User: The target is ribulose-phosphate 3-epimerase from Eubacteriales.

Target sequence: MFLILPSLASSNLAALGEQAARVRSAGYLHLDIEDGNFSPGITFGPDTVKLLRDYTDAELDAHLMVTDPESYIEELRDYGVRSIAVHLESSRYPSRALNKICQAGMRPGLALNYKTPVAEAVPYADLAEYVLLLTNESDCAGIKFKPYSLDRVMELRRLAPAGCEIWVDGGVTPENLPLLAAAGADRAVMGRAVFSAADPAARIRELAALAAAAKEESHV

Starting minibinder: MSDDDFDMDKELDELFKLVQKQPKDRKKRLRAAIAAIRVNLENGNDETAKEVLKYLLKKLRSQ

Computed backbone of the complex, before any changes:
């Protein structure tokens, strides 16, 4: 099985509730929280997440691209977030951040920027239910997919415990999705490919089927 | 230069042979990558398929 996580930040930011409703049947919603310091852009914050509960019963997963991720954990729990990925690059004490997410009753994830070697996740992989691997740099429009991202996924799969999921995020397209799935990814965050479709929910099903088929080939 | 001499079927065949020499865990992933390259070819995504194929060939030829 392979899951597509629709990235709300790639939708119409002036109508987030309606956009969340368009993909409700996917059961998941990916929330990129960017503070303009760790990441060059600003998207939305916890107050927006609170309001989204009125529009969707989907499982909310948060990706914290912020300079102080620990300060967000308790508030996001209170707003019904189910999983939080914190960046290795922004966490002075990654084990503490991951444990705090877990103790709050949420799934802890460790996120890695594109330039960060995947081996740096290894000391923390037993504390994370998933690693969120950025396959592109944030807000770098026009940067094309590089096959090096496949090596990163394959190497992380080899180094991480079997139970640690690998999620990919950043420039995932219908073209590279089956390649990333074959390399060992378990979920893909996808924004424009989903929200540009007339029927985003149908597009999510199509993309999930494409990735699942590619992933099944890896077990033969 | 290399594009003019590039034979997709021949290079895929070579990649398959190199993949058979890989350790079991890596072999599984790389076989699935070959299948994903073929899916891209079937869908008309030749540039993506070619770029990935060239990359994997270069990597596996070096060891």
């Amino acid at each position: 099985m392979f899951l597509i996580l629709p990235s709300l930040a790639s939708s119409n930011l002036a109508a987030l509730g309606e956009q969340a409703a368009r993909v409700r049947s996917a059961g998941y919603l990916h929330l990129d929280i960017e503070d303009g310091n760790f990441s060059p852009g600003i998207t939305f914050g916890p107050d927006t997440v609170k309001l989204l509960r009125d529009y969707t019963d989907a499982e909310l997963d948060a990706h914290l691209m912020v300079t102080d991720p620990e300060s967000y954990i308790e508030e996001l729990r209170d707003y019904g977030v189910r999983s939080i990925a914190v960046h290795l690059e922004s966490s002075r004490y990654p084990s503490r951040a991951l444990n705090k997410i877990c103790q709050a009753g949420m799934r802890p994830g460790l996120a890695l920027n594109y330039k960060t070697p995947v081996a740096e996740a290894v000391p923390y992989a037993d504390l994370a239910e998933y690693v969120l691997l950025l396959t592109n740099e944030s807000d770098c429009a026009g940067i094309k997919f590089k096959p090096y991202s496949l090596d990163r996924v394959m190497e992380l799969r080899r180094l991480a415990p079997a139970g640690c999921e690998i999620w990919v995020d950043g420039g995932v397209t219908p073209e590279n999705l089956p390649l990333l799935a074959a390399a060992g990814a378990d979920r893909a965050v996808m924004g424009r490919a989903v929200f540009s479709a007339a029927d985003p929910a149908a597009r999510i099903r199509e993309l999930a089927a494409l990735a699942a088929a590619a992933k099944e080939e890896s077990h033969v | 230069m290399s594009d003019d001499d590039f034979d997709m079927d021949k290079e895929l065949d070579e990649l398959f042979k190199l993949v058979q020499k890989q350790p079991k865990d890596r072999k599984k992933r790389l076989r699935a990558a070959i299948a994903a390259i073929r899916v891209n070819l079937e869908n008309g995504n030749d540039e993506t398929a070619k770029e990935v194929l060239k990359y994997l060939l270069k990597k596996l030829r070096s060891q």

Reply: Every structure and outcome here is a computed prediction, not a laboratory measurement.

User: Would a design with alanine 35 to asparagine, alanine 36 to glutamate and asparagine 40 to aspartate be preferred over the starting binder?

Reply: No, the starting baseline is predicted to bind far better. In its second helix, Ala35 meets target Glu217, Ala36 meets Pro178 and Leu179, and Asn40 hydrogen-bonds to the backbone of Glu175. The variant cannot be placed reliably, perhaps because it brings negative charge to a hydrophobic patch beside a glutamate.

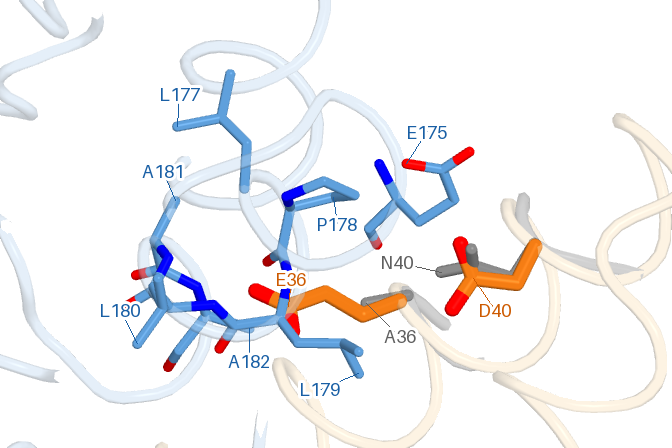
Asparagine 40 to aspartate and alanine 36 to glutamate, overlaid on the earlier pose near target Glu175, Pro178 and Leu179, with old side chains gray, new ones orange and target residues blue. Throughout, dashed lines are the polar contacts of just the one model drawn; the description keeps to bonds found in a majority of the models.

User: Do arginine 29 to lysine and arginine 31 to lysine leave binding intact?

Reply: No, predicted binding is badly impaired. Binder Arg29 lies against target Met154, Arg157, Ala183 and Gly184 and hydrogen-bonds to Ser218, while Arg31 only brushes Val220. No dependable pose remains, so keeping the charge appears insufficient.

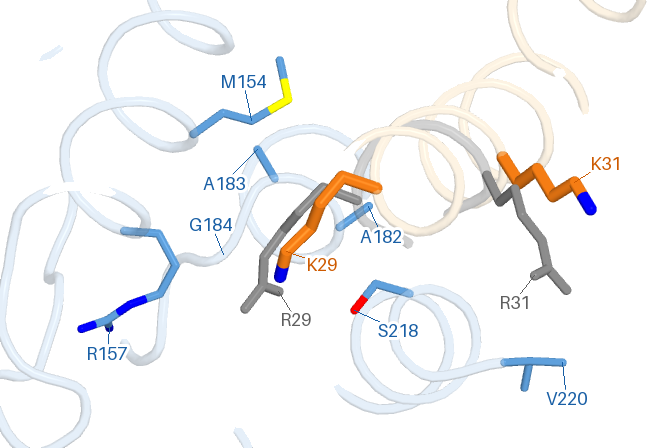
Arginines 29 and 31 to lysine, near target Met154, Arg157 and Val220.

User: What would you expect from alanine 35 to isoleucine and asparagine 45 to arginine?

Reply: Expect much weaker binding, with an uncertain pose. The binder's Ala35 touches target Glu217, and its loop residue Asn45 touches Glu175. Both replacements are bulkier and may not fit.

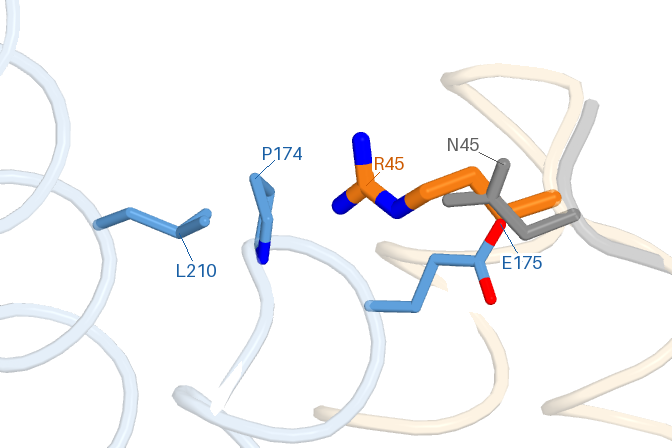
Asparagine 45 to arginine, near target Pro174 and Glu175.

User: Before I order aspartate 4 to lysine, aspartate 5 to glutamate and isoleucine 37 to leucine, do they hurt?

Reply: Yes, predicted binding suffers greatly. The binder's first-helix aspartates make no lasting target contact, and Ile37 only grazes target Leu179, so the contacts don't explain why the pose becomes unreliable.

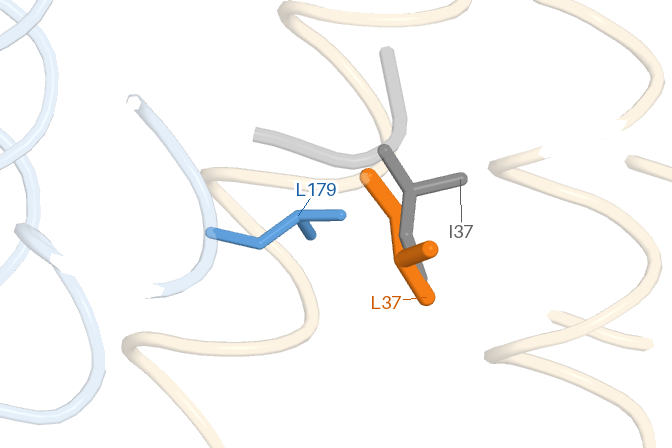
Isoleucine 37 to leucine, beside target Leu179.

User: Would arginine 26 to tyrosine with tyrosine 55 to histidine be preferred over the baseline?

Reply: Yes, this design is predicted to bind far better and becomes the baseline. Binder Arg26 had no stable contact, whereas Tyr26 just reaches target Met154. In the third helix, His55 keeps the tyrosine's contact with target Pro147 and hydrogen bond to Asp151, but leaves Tyr148. Removing a positive charge near target Arg158 may help, though neither edit is isolated.

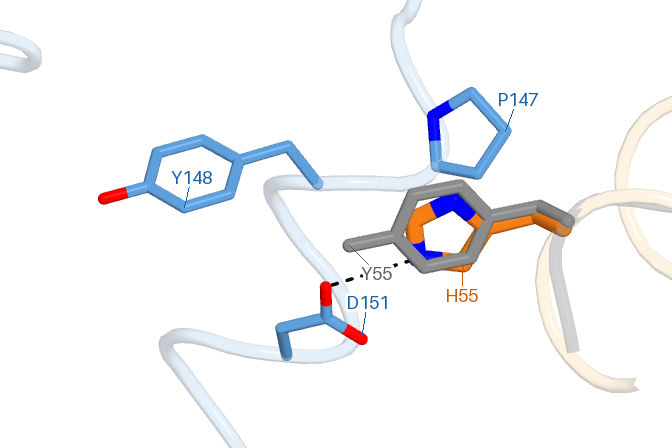
Tyrosine 55 to histidine, near target Pro147, Tyr148 and Asp151.

User: Do tyrosine 26 to phenylalanine, leucine 30 to lysine and asparagine 45 to lysine leave binding intact?

Reply: No, predicted binding falls sharply, and no convincing pose emerges. Binder Leu30 rested on target Met154, with Tyr26 at its edge, and Asn45 met Glu175. Lysine is plausibly a poor partner for that hydrophobic methionine.

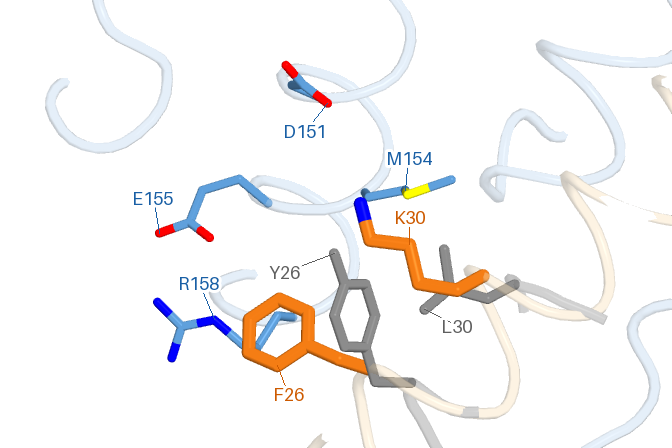
Leucine 30 to lysine and tyrosine 26 to phenylalanine, near target Met154 and Arg158.

User: What should I expect from tyrosine 26 to lysine, arginine 29 to aspartate and valine 39 to isoleucine?

Reply: Expect far weaker binding. In the baseline, binder Arg29 touches target Arg157 and Ala183 and hydrogen-bonds to Ala182's backbone, while Tyr26 skims Met154 and Val39 skims Leu210. Aspartate cannot donate that bond, which may contribute to the unresolved pose.

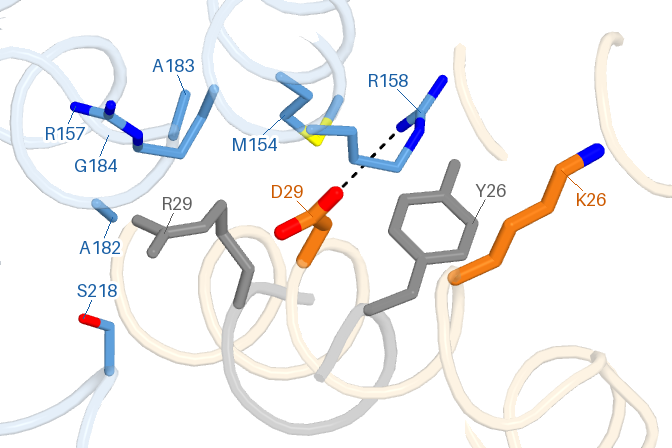
Arginine 29 to aspartate and tyrosine 26 to lysine, near target Met154, Arg157 and Ala182.

User: Would alanine 32 to glycine and histidine 55 to tyrosine hurt binding?

Reply: Yes, predicted binding suffers. Binder Ala32 nestles against target Ala182, Glu217 and Ser218, whereas glycine hardly reaches Ala182 and Ser218 and tends to loosen helices. Tyr55 regains target Tyr148, but the pair still loses.

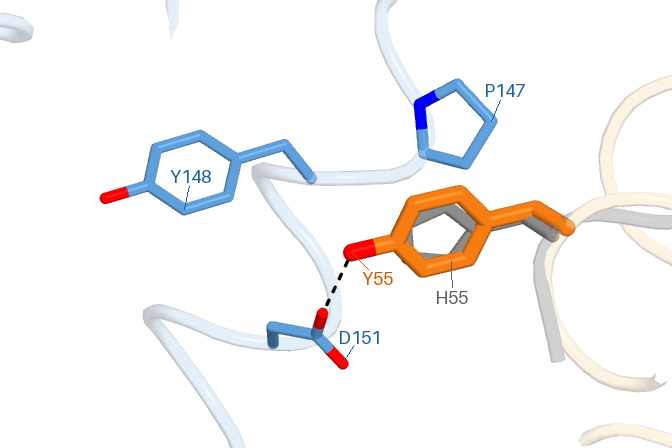
Histidine 55 to tyrosine, near target Pro147, Tyr148 and Asp151.

User: Would arginine 29 to tyrosine, glutamate 51 to aspartate and leucine 60 to phenylalanine be preferred?

Reply: No, the baseline is predicted to bind far better. Binder Tyr29 reaches target Met154, Ala182 and Ala183 but lacks arginine's backbone hydrogen bond. Met154 gains binder Tyr26 and loses Leu30, suggesting that the large ring rearranges this patch. Binder Asp51 keeps the salt bridge to target Lys144 but leaves Pro147, and position 60 stays out of contact.

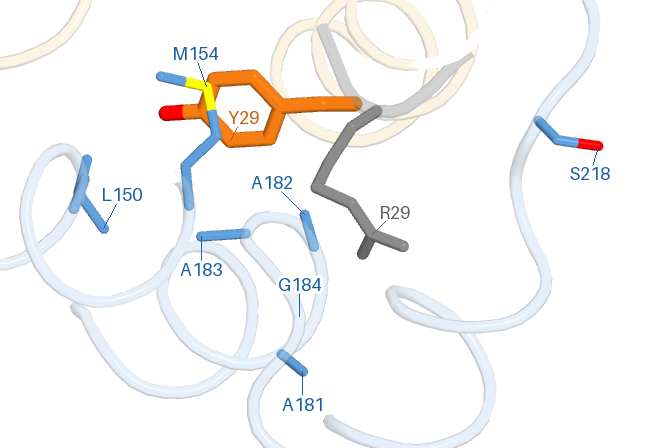
Arginine 29 to tyrosine, near target Met154, Ala182 and Ala183.

User: Do alanine 32 to aspartate, alanine 35 to glycine and glutamate 51 to methionine leave binding intact?

Reply: No, they impair predicted binding. Binder Asp32 gains a hydrogen bond to target Ser218 but leaves Glu217, which Gly35 now scarcely touches. Binder Met51 adds contact with target Phe145 and gives up the Lys144 salt bridge. The losses seem to outweigh the gains.

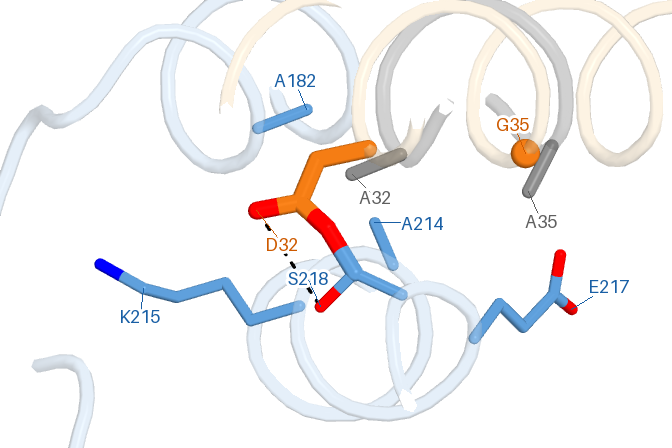
Alanine 32 to aspartate and alanine 35 to glycine, near target Ala182, Glu217 and Ser218.

User: What would you expect from arginine 29 to phenylalanine and threonine 48 to histidine?

Reply: Expect much weaker binding. Like tyrosine, binder Phe29 reaches target Met154 without the backbone hydrogen bond. Binder His48 extends beyond target Glu175 to Phe145 and Asn176. Meanwhile, binder Leu30, Ala32 and Ala36 lose target Met154, Ala182 and Pro178 respectively, as though the added bulk unseats the second helix.

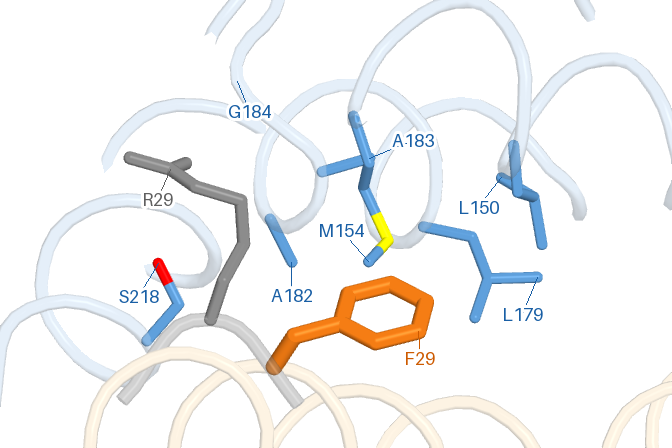
Arginine 29 to phenylalanine, near target Met154, Ala182 and Ala183.

User: Before I order alanine 33 to tyrosine and glutamate 51 to valine, do they hurt?

Reply: Yes, predicted binding suffers heavily. Binder Ala33 only grazed target Leu179 and Ala182. Tyrosine spreads across Leu150, Met154, Leu179 and Ala183, but binder Leu30 loses Met154, possibly through crowding. Binder Val51 also forfeits the salt bridge to target Lys144, so either edit could be responsible.

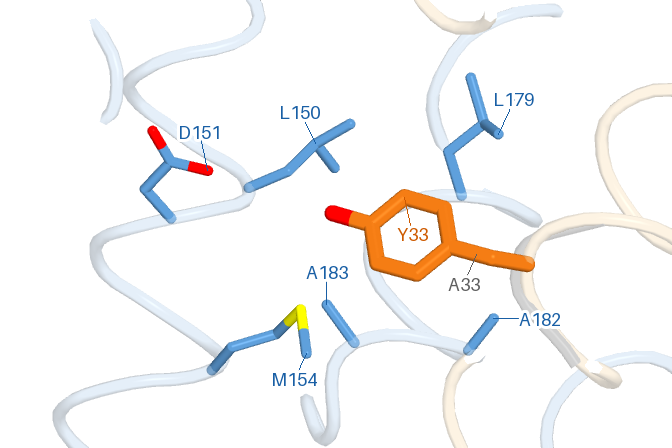
Alanine 33 to tyrosine, among target Leu150, Met154, Leu179 and Ala183.

User: Would alanine 32 to glycine with asparagine 40 to leucine be preferred?

Reply: No, the baseline is strongly favored in the prediction. Binder Gly32 again loosens contact around target Ala182 and Ser218. Binder Leu40 adds contact with target Leu179, but its side chain cannot hydrogen-bond to Glu175's backbone, probably a poor trade.

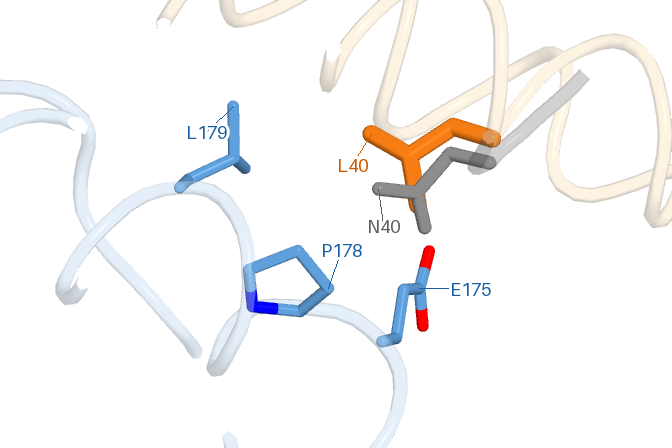
Asparagine 40 to leucine, near target Glu175, Pro178 and Leu179.

User: Do lysine 28 to proline, arginine 29 to histidine and glutamate 51 to aspartate leave binding intact?

Reply: Yes, predicted binding improves, making this the baseline. Binder Pro28 settles against target Ser218, which lysine only brushed. Binder His29 leaves target Arg157, touches Met154, Ala183 and Ser218, and hydrogen-bonds to the backbones of both Ala182 and Ala183. A compact polar ring may suit this spot. Binder Asp51 still pairs with target Lys144, while binder Asp25 and Tyr26 gain target Arg158, and Tyr26 sits more firmly on Met154. No edit can take sole credit.

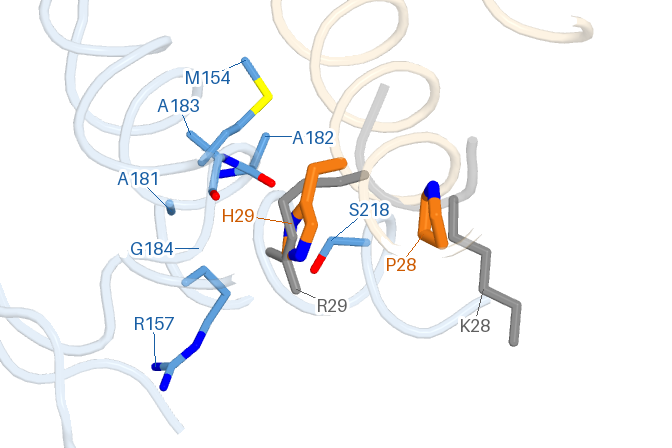
Arginine 29 to histidine and lysine 28 to proline, near target Met154, Ala182, Ala183 and Ser218.

User: What would you expect from arginine 31 to lysine, glutamate 47 to aspartate and valine 52 to glutamine?

Reply: Expect far weaker binding and no trustworthy pose. Binder Arg31 hydrogen-bonded to target Val220's backbone, Glu47 paired with Lys144, and Val52 sat against Pro147, Leu150 and Leu179. Polar glutamine likely fits that hydrophobic patch badly, and the shorter side chains may miss their partners.

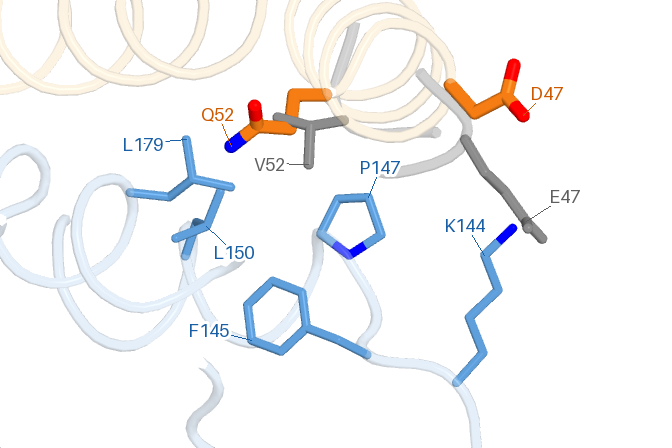
Valine 52 to glutamine and glutamate 47 to aspartate, near target Lys144, Pro147, Leu150 and Leu179.

User: Would aspartate 51 to glutamate and lysine 59 to glutamine hurt?

Reply: Yes, predicted binding drops steeply. Binder Glu51 keeps target Lys144 and regains Pro147, but Gln59 hardly reaches target Asp151, which lysine lay against. Losing a positive charge beside that aspartate is a plausible cause, though it is not isolated.

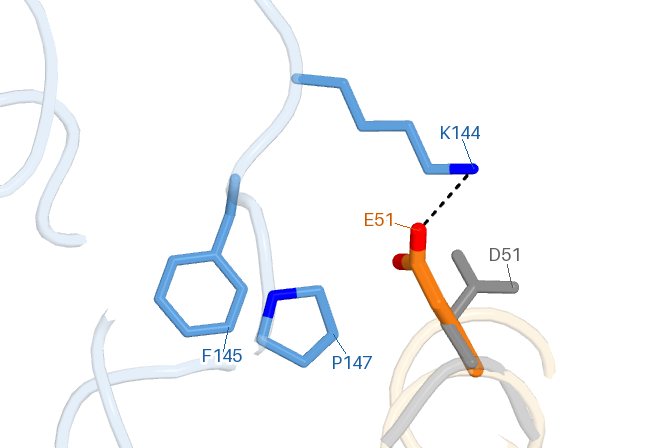
Aspartate 51 to glutamate, near target Lys144 and Pro147.

User: Would alanine 36 to leucine and isoleucine 37 to valine be preferred?

Reply: No, the baseline is predicted to bind far better. Binder Leu36 still meets target Pro178 and Leu179, while Val37 loses its faint touch on Leu179. Despite new polar contacts from the third helix, binder Ala32 loses target Ala182 and Asn40 loses Glu175. Leucine may wedge the second helix away.

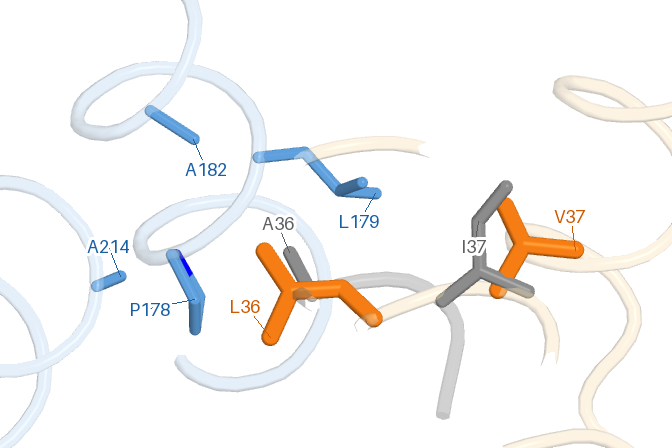
Alanine 36 to leucine and isoleucine 37 to valine, near target Pro178 and Leu179.

User: Do phenylalanine 6 to lysine and alanine 33 to isoleucine leave binding intact?

Reply: Yes, they improve predicted binding and join the baseline. Binder Ile33 fills space that alanine left open, contacting target Leu150, Met154, Ala182 and Ala183 without displacing binder Leu30 as the design with tyrosine did. Position 6 has no lasting target contact either way, so isoleucine is the likelier contributor.

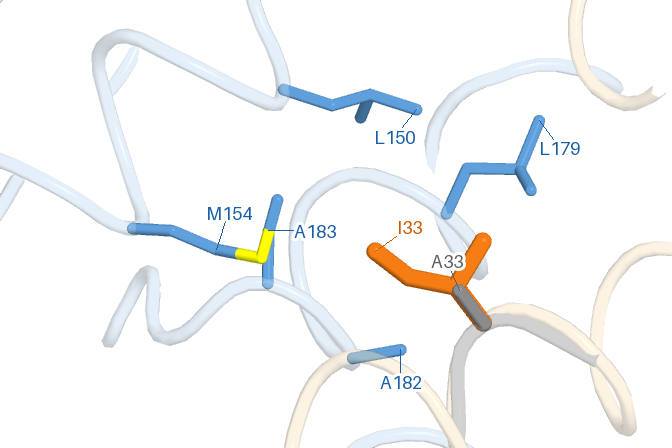
Alanine 33 to isoleucine, among target Leu150, Met154, Ala182 and Ala183.

User: Which design is best overall?

Reply: This latest baseline, which has a confidently modelled interface and is predicted to bind far better than the start. It carries Lys6, Tyr26, Pro28, His29, Ile33, Asp51 and His55.

Final sequence: MSDDDKDMDKELDELFKLVQKQPKDYKPHLRAIIAAIRVNLENGNDETAKDVLKHLLKKLRSQ

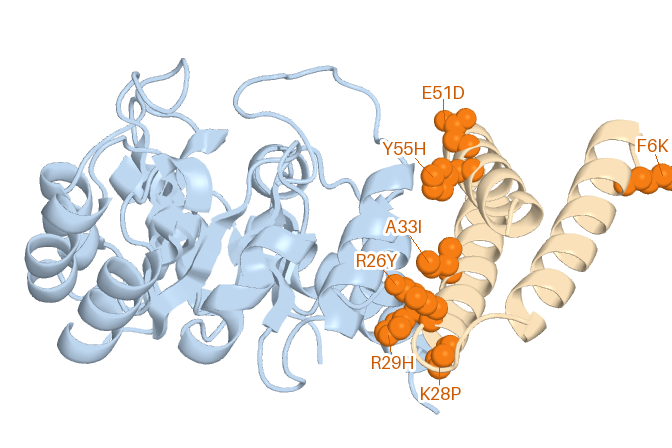
The whole final complex, with the target pale blue, the binder pale orange and side chains that differ from the start as orange spheres.

User: What does this target want from a binder?

Reply: The predictions favor medium-sized hydrophobic side chains, binder Leu30, Ile33 and Val52, over the target patch of Leu150, Met154, Leu179 and Ala183. They favor alanine at binder positions 32 and 36, where the second helix runs close to the target.

Around that core, they favor polar partners: binder His29 for the target's Ala182 and Ala183 backbones, Asn40 for Glu175's backbone, Tyr26 for Arg158, acids at 47 and 51 for Lys144, and His55 and Lys59 for Asp151.

They disfavor designs with charged or polar groups on the hydrophobic patch, glycine at binder position 32 or 35, large aromatic rings at 29 or 33, or bulk at 36. Extra contacts often come with weaker predicted binding when existing ones are lost. Since every design combines edits, these preferences remain inferences.